The target is a bacterial cupin-type protein: MSNVMAPCKTHVDTTDYEPFNGFEAVLEGDPDAKVAWLRTESGGEGVLYTGMFTAEPSTFRYVFGGDESFHVLDGDLDIAVDGGDTVTLAPGDIASFPKGATSTWALRAPLRKFFVISG

The starting design is a 79-residue minibinder: SPKERELIETLEKLKAAIDDPEATKEEIWDLLKKAIILAKETGKLIEEVKEAGERAMEIFGKMPTFRWQYANESVLLDQ

Predicted starting complex, target first:
């Protein structure tokens, strides 16, 4: 194989966070959200964004710009999908949401998650 | 309407900020996000906001947080 992207590595305890402000609206509190990227390009066609994400207790509107799967490392939250169900998440849970879904996130505790976005 | 006037003003500020060498990435993102949301809410100036977003992406699209934030919020303009 030629022109294969190099492997990359991070750790769940990374400190490489930068501010994230990709919310349609903040309804309560201040998410003070941050992202620490692991990969931001796909080795194939399409898009791939992977990394760590943190946010503080808050309620915010979020649109899924890609198919997103994530593993909750710390947190206590509900994600209510418009026109669908509410998913309650705690440490150890893994969830997945499709591109285009619109949602309300209600964080009752500080969130830390590992995510993969493709689409 | 008041929201349509706010959209016009926000879009004017955004275009000026894109051309301003002293404007920060964060300032431009804040204006662009506001314009996207107002355009979604009013149904007005959708193409003009998309055009401004593409201009901003020419400058900041290699920065992954800016690129992802724009890709994420721009979904609102297609609904």
């Amino acid at each position: 194989m030629s022109n294969v992207m190099a492997p990359c590595k991070t750790h769940v305890d990374t400190t490489d966070y930068e501010p994230f402000n990709g919310f349609e609206a903040v309804l309560e509190g201040d998410p003070d959200a941050k992202v620490a990227w692991l990969r931001t390009e796909s080795g194939g066609e399409g898009v791939l964004y992977t990394g760590m994400f943190t946010a503080e207790p808050s309620t915010f509107r979020y649109v899924f710009g890609g198919d997103e799967s994530f593993h909750v490392l710390d947190g206590d939250l509900d994600i209510a999908v418009d026109g669908g169900d509410t998913v309650t998440l705690a440490p150890g849970d893994i969830a997945s949401f499709p591109k285009g879904a619109t949602s309300t996130w209600a964080l009752r505790a500080p969130l830390r998650k590992f995510f993969v976005i493709s689409g | 309407s008041p929201k349509e006037r706010e959209l016009i003003e926000t879009l004017e500020k955004l275009k000026a900020a894109i051309d301003d060498p002293e404007a920060t990435k964060e300032e431009i993102w804040d204006l662009l996000k506001k314009a996207i949301i107002l355009a979604k809410e009013t149904g007005k100036l959708i193409e003009e906001v998309k055009e401004a977003g593409e201009r901003a992406m020419e400058i900041f699209g290699k920065m992954p947080t800016f690129r992802w934030q724009y890709a994420n919020e721009s979904v609102l303009l297609d609904q």

The site spans a target loop, E18 to F23, and nearby strand residues including E24, W37, Y49, Y62 and V63. The binder meets it with helices 2 and 4. All structures and outcomes here are computed, with each effect drawn from comparing predicted interfaces rather than from measurement. Each candidate makes one or more swaps in the parent sequence, the best binder so far.

## Candidate 1: N72L

Binder N72, in helix 4, hydrogen-bonds to the backbone of target G22, V63 and G65 and rests against Y62 and V63. Applied to the parent sequence, N72L is predicted to disfavor binding strongly. No reliable bound arrangement emerges. Leucine is about asparagine's size, but its side chain cannot hydrogen-bond, so it probably leaves those backbone groups without a partner.

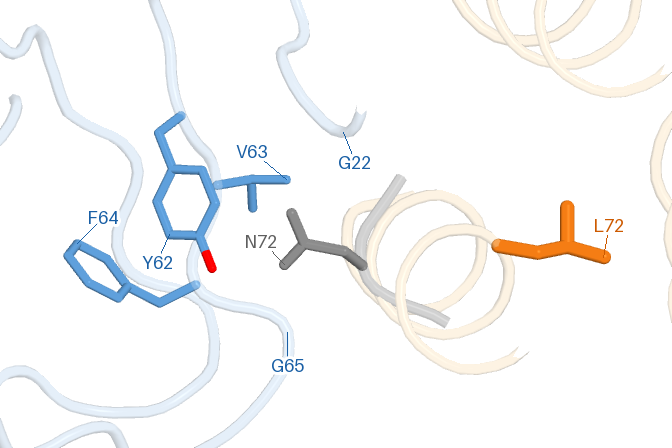
N72L laid onto the earlier design's pose near target G22, Y62, V63 and G65, with the old side chain gray, the new one orange and target residues blue. In every panel, a dashed line is a polar contact in that particular model; the text goes by what most predictions agree on, which may be fewer bonds.

## Candidate 2: T65Y

Binder T65, early in helix 4, hydrogen-bonds to target E18 and W37 and touches F20. The binder bearing T65Y is predicted to stick far worse than the parent sequence. Its placement becomes uncertain. Tyrosine keeps a hydroxyl, but at the far end of a ring that may be too bulky here.

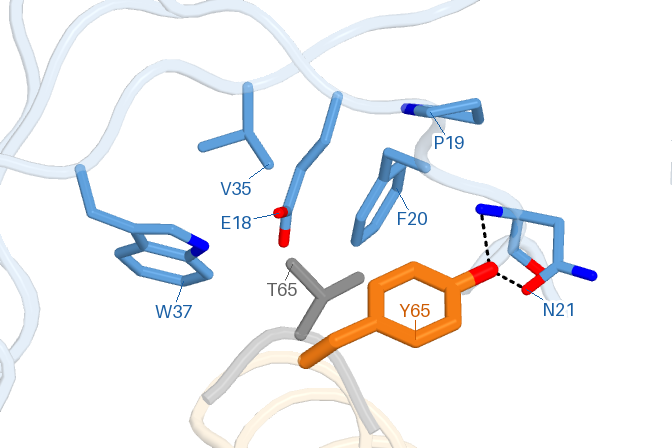
T65Y beside target E18, F20 and W37.

## Candidate 3: Q69K

Binder Q69, in helix 4, lies along target F20, N21 and G22 and hydrogen-bonds to the N21 backbone. With Q69K, the binder is expected to underperform the parent sequence by a wide margin. It finds no convincing position on the target. Glutamine's amide both donates and accepts hydrogen bonds, whereas lysine's charged tip only donates and may suit this loop poorly.

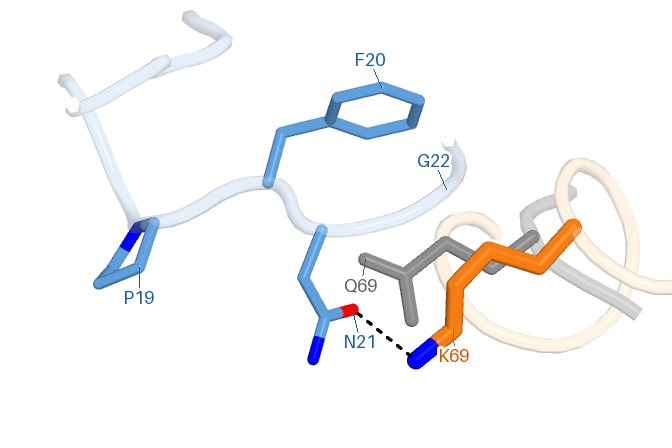
Q69K beside target F20, N21 and G22.

## Candidate 4: D30N+W68M

Binder D30, in helix 2, hydrogen-bonds to target N21, while binder W68, in helix 4, sits against target F20, W37, Y49, G65 and I117. The calculations indicate that D30N+W68M favors complex formation, and both swaps enter the parent sequence.

N30 keeps the hydrogen bond without the charge, and M68 keeps all but the G65 contact. Flexible methionine may settle more easily among the aromatic rings, or shedding a charge may help near the target's acidic residues. Since the swaps come together, neither can take the credit.

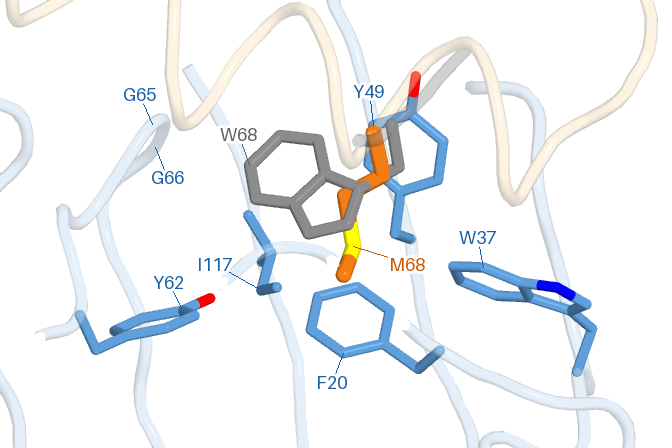
W68M among target F20, W37, Y49, G65 and I117.

## Candidate 5: P64S

Binder P64, near the start of helix 4, nestles against target W37 and T40. The predicted affinity with P64S trails far behind that of the parent sequence. Yet serine keeps both contacts and adds a hydrogen bond to T40, so the contacts do not explain the drop. Proline's rigid, nonpolar ring may brace the helix and suit the tryptophan better.

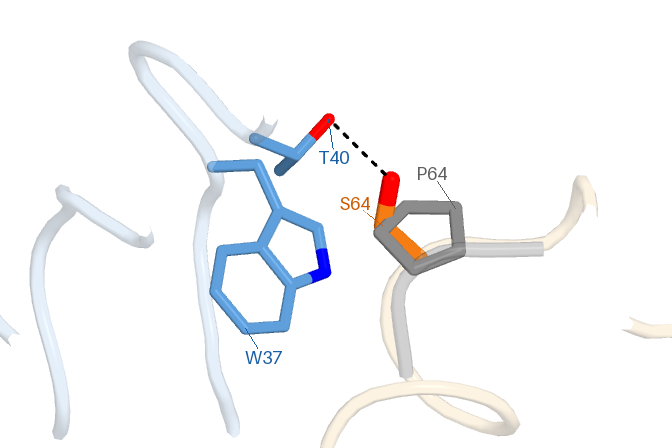
P64S beside target W37 and T40.

## Candidate 6: K33S

Binder K33, in helix 2, hydrogen-bonds to target N21 and the F23 backbone. With K33S, the modelled complex is likely about as tight as before, and the parent sequence stays.

Serine makes no lasting contact. Binder E73 also loses its backbone hydrogen bonds and binder M68 leaves target I117, while binder T65 gains contact with target F20. The lysine's bonds may be worth little because water can replace them.

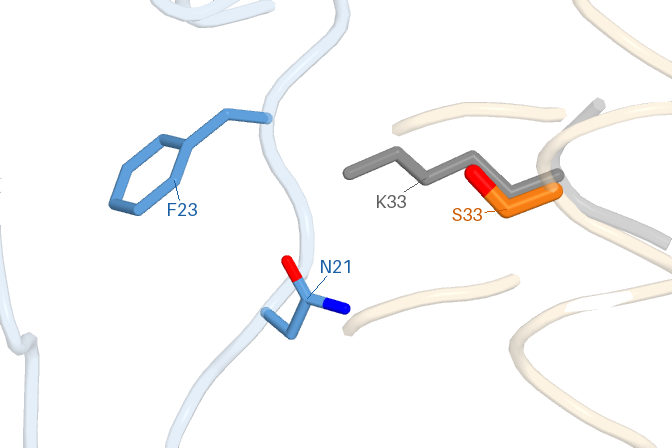
K33S beside target N21 and F23.

## Candidate 7: A71E

Binder A71, in helix 4, only grazes target G65. Applied to the parent sequence, A71E is predicted to favor binding, and it is carried forward.

Glutamate reaches target Y49, lying against it and forming a hydrogen bond. Binder N72 shifts from target Y62 toward V63 and G65, and binder M68 loses target I117. The gain plausibly comes from pairing a carboxylate with a tyrosine hydroxyl that alanine cannot reach.

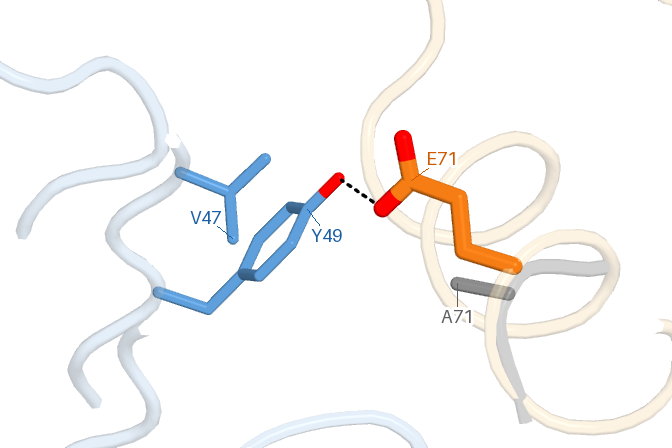
A71E beside target V47 and Y49.

## Candidate 8: P64S

Binder P64 still rests on target W37 and T40, now with E71 in the binder. The binder bearing P64S is predicted to stick much worse than the parent sequence.

Serine again adds a hydrogen bond to target T40. Despite small gains elsewhere, binder R67 loses its bonds to target T40 and Y49, and binder I37 leaves target E24. This fits the idea that proline positions its neighbors.

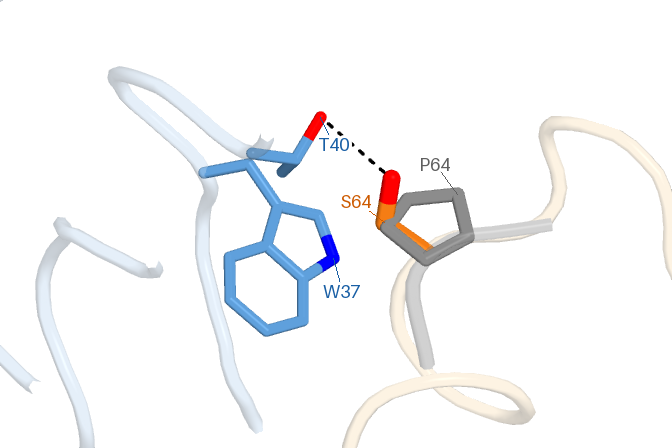
P64S next to target W37 and T40.

## Candidate 9: L76M

Binder L76, late in helix 4, leans on target E24 and V63. With L76M, the binder is expected to underperform the parent sequence.

Methionine holds no consistent contact, and neighboring binder V75 loses target V63. Binder R67 and E73 also give up interactions. Branched leucine probably fits this patch better than a slender, mobile chain, even an equally oily one.

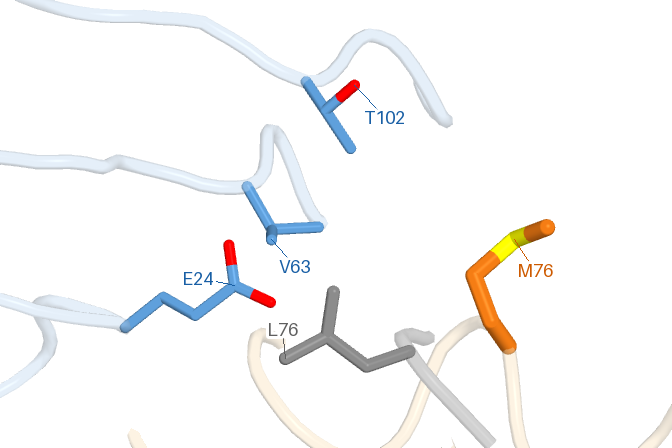
L76M near target E24, V63 and T102.

## Candidate 10: P64Y

This swap replaces the binder proline that lies against target W37 and T40 with a large aromatic residue. The calculations indicate that P64Y strongly disfavors complex formation. No dependable binding geometry is found. Like serine, tyrosine gives up proline's backbone constraint, and it may also crowd the target.

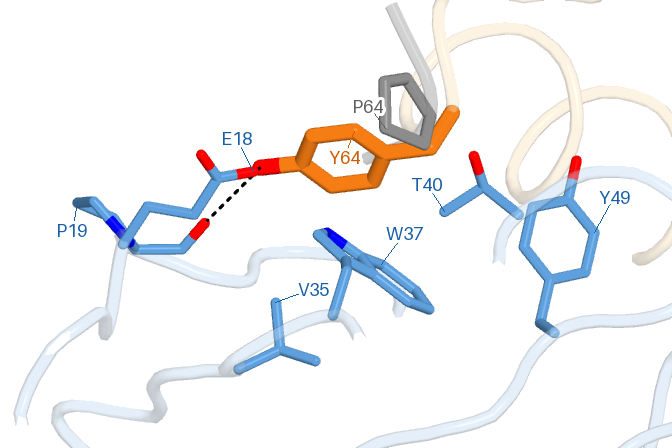
P64Y near target E18, W37, T40 and Y49.

## Candidate 11: E73L

Binder E73, in helix 4, hydrogen-bonds to the backbone of target F23 and E24. The predicted affinity conferred by E73L exceeds that of the parent sequence, so the swap is kept.

Leucine trades those bonds for nonpolar contact with target G22 and E24. Binder W29 gains contact with target N21, while binder Q79 lets go of target G100. Removing a negative charge beside acidic E24, and covering that surface instead, probably outweighs the lost bonds.

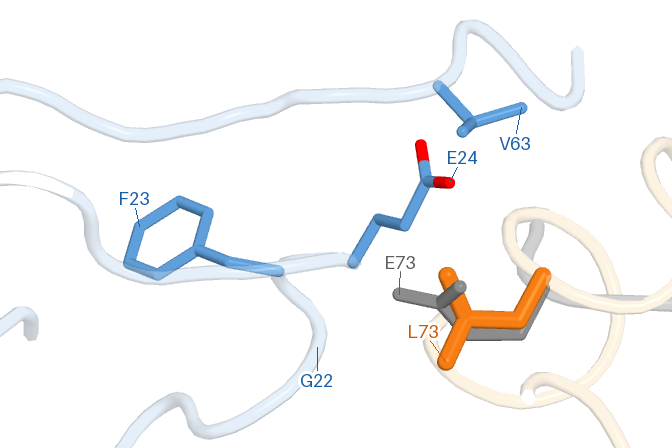
E73L beside target G22, F23 and E24.

## Candidate 12: Q69K

In the updated parent sequence, binder Q69 still lines target F20 to G22 and bonds to the N21 backbone. With Q69K, the modelled complex is likely looser.

This time the lysine can be placed: it touches target F20 and G22 and hydrogen-bonds to N21, but the backbone bond is gone. Binder W29, N30 and K33 each lose an interaction with target N21 too, suggesting that glutamine helps organize the grip on this loop.

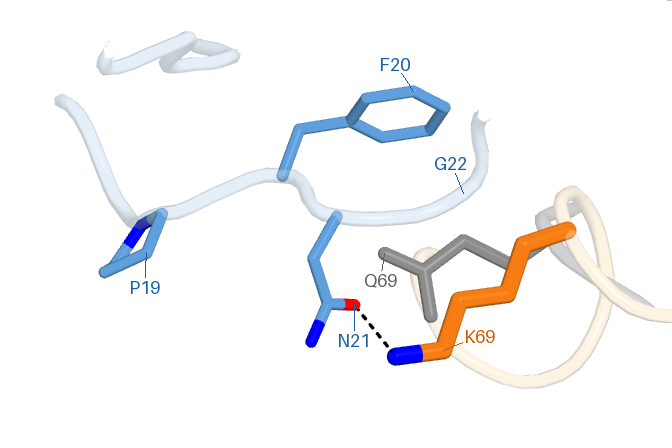
Q69K along target P19 to G22.

## Candidate 13: Q69L

Here a nonpolar residue replaces the same binder glutamine, with its bond to the target N21 backbone. Applied to the parent sequence, Q69L is predicted to disfavor binding sharply.

Leucine still covers target F20, N21 and G22 but cannot make that bond. Binder W29 and K33 loosen their hold on target N21, and binder E71 no longer lies against target Y49. Filling the space seems insufficient without the amide.

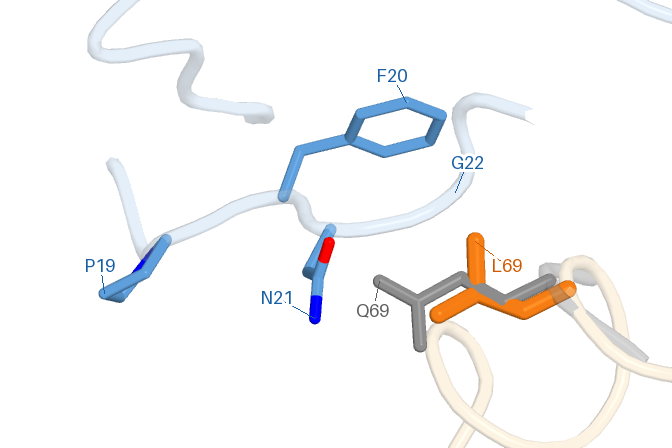
Q69L beside target F20, N21 and G22.

## Candidate 14: V75L

Binder V75, in helix 4, touches target V63 and G100. The binder bearing V75L is predicted to stick about as well as the parent sequence, which is retained.

Leucine keeps target V63 and exchanges G100 for G65 and K99. Binder K33 loses its bond to the target N21 backbone, and binder E71 its packing against target Y49. The extra bulk appears to rearrange contacts without net benefit.

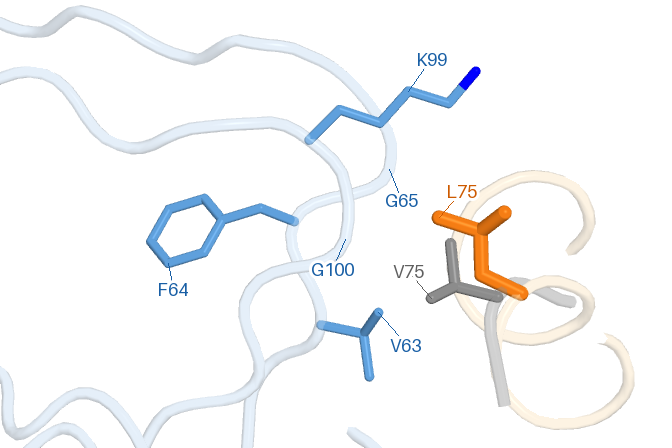
V75L near target V63, G65, K99 and G100.

## Candidate 15: M68E+Q69L

Binder M68 sits among target F20, W37 and Y49, and binder Q69 bonds to the target N21 backbone. With M68E+Q69L, the binder is expected to fall far short of the parent sequence.

E68 leaves target F20 and hydrogen-bonds to Y62, while L69 touches only target G22. Binder K33, I37 and N72 also lose interactions. A charge among aromatic rings may be costly, but Q69L alone already causes a large predicted drop, so M68E's share is unknown.

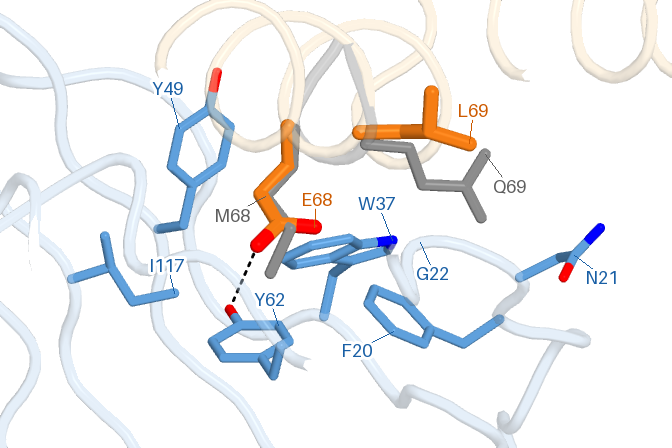
M68E+Q69L among target F20, N21, G22, W37, Y49 and Y62.

## Candidate 16: R67F+L76I

Binder R67, in helix 4, hydrogen-bonds to the target T40 backbone and to Y49, which it also lies against. Binder L76 touches target E24 and V63. The calculations indicate that R67F+L76I heavily disfavors complex formation.

F67 merely brushes target Y49, whereas I76 keeps leucine's partners. Helix 4 gains contacts elsewhere, while helix 2 loses some. The missing arginine bonds are the likelier cause, though neither swap is tested alone.

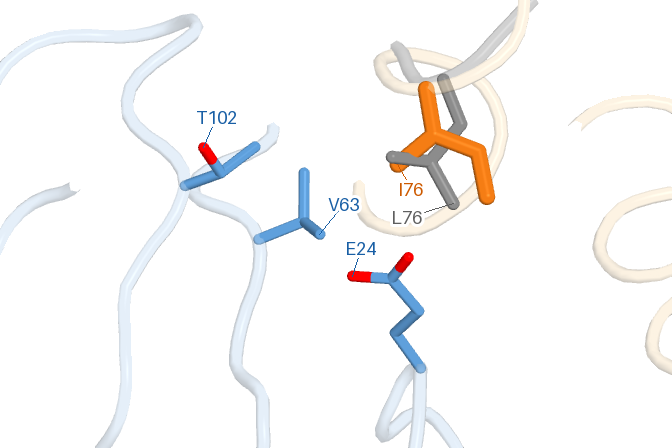
L76I near target E24, V63 and T102.

## Candidate 17: W29T

Binder W29, in helix 2, covers target N21 and hydrogen-bonds to its backbone. The predicted affinity with W29T trails that of the parent sequence. Threonine makes no persistent contact, and binder N30 loses its bond to target N21. A small side chain probably cannot replace the broad indole ring and its NH donor.

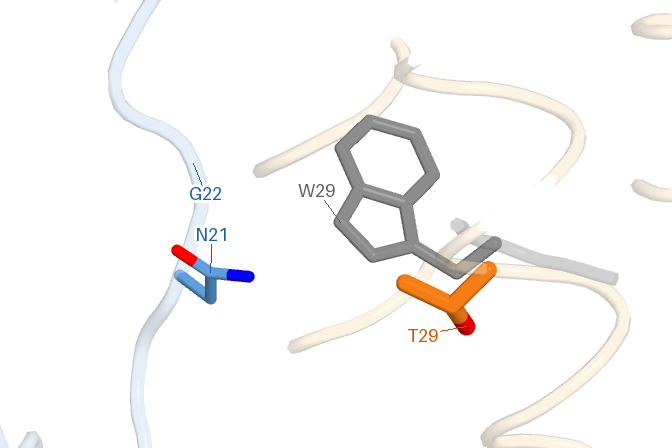
W29T near target N21 and G22.

## Candidate 18: W29Q

This swap puts a longer polar side chain in place of the binder tryptophan that covers target N21. With W29Q, the modelled complex is likely much looser than with the parent sequence.

Glutamine also fails to engage the target, and binder Q69 loses its packing against target F20 and N21. Offering a hydrogen-bond donor seems not to be enough without the ring.

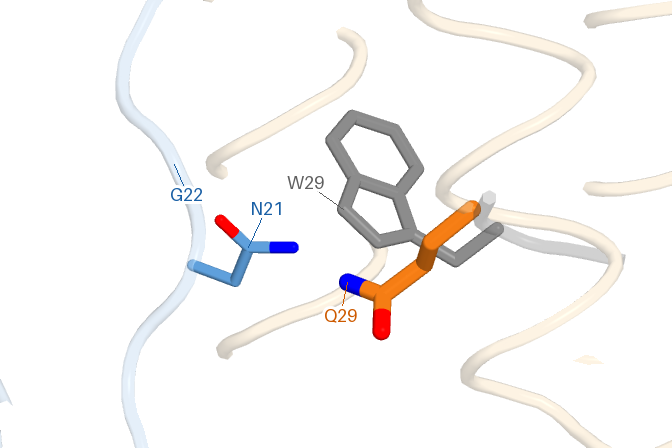
W29Q near target N21 and G22.

## The resulting design

The best design overall is candidate 11, carrying D30N+W68M+A71E+E73L. Its interface is modelled with confidence, and it is predicted to bind far better than the starting design.

Its sequence is: SPKERELIETLEKLKAAIDDPEATKEEIWNLLKKAIILAKETGKLIEEVKEAGERAMEIFGKMPTFRMQYENLSVLLDQ

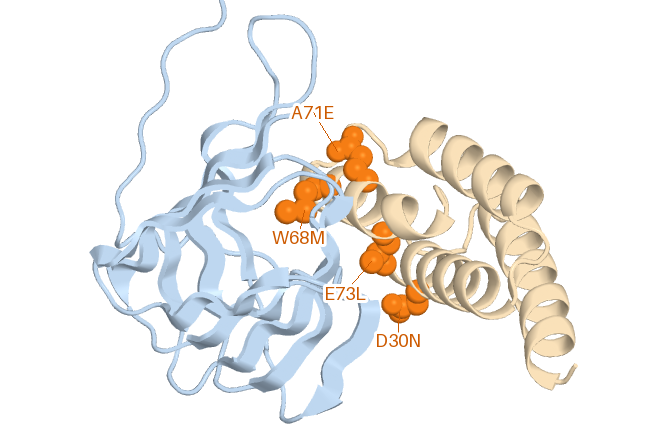
The whole final complex, with the target pale blue, the binder pale orange and side chains that differ from the start as orange spheres.

## What this target wants

The predictions favor a binder that meets the target's exposed backbone with amides: glutamine at 69 for target N21, and asparagine at 72 for target V63 and G65. Tryptophan at binder 29 appears to complete the hold on the N21 loop.

Around target W37 and Y49, they favor proline at binder 64, threonine over bulky tyrosine at 65, and glutamate at 71 to reach the Y49 hydroxyl. Arginine at 67, methionine at 68 and asparagine at 30 belong to the favored design, but are tested only in paired swaps.

Near target E24 and V63, they favor leucine at binder 73 and 76. Binder 33 tolerates serine and 75 tolerates leucine, with no clear gain.

The predictions argue against leucine at binder 69 or 72, lysine at 69, serine or tyrosine at 64, methionine at 76, and smaller polar residues at 29. An added hydrogen bond is no guarantee of improvement: serine at 64 gains one and fares far worse in the models, while leucine at 73 gives up hydrogen bonding and fares better.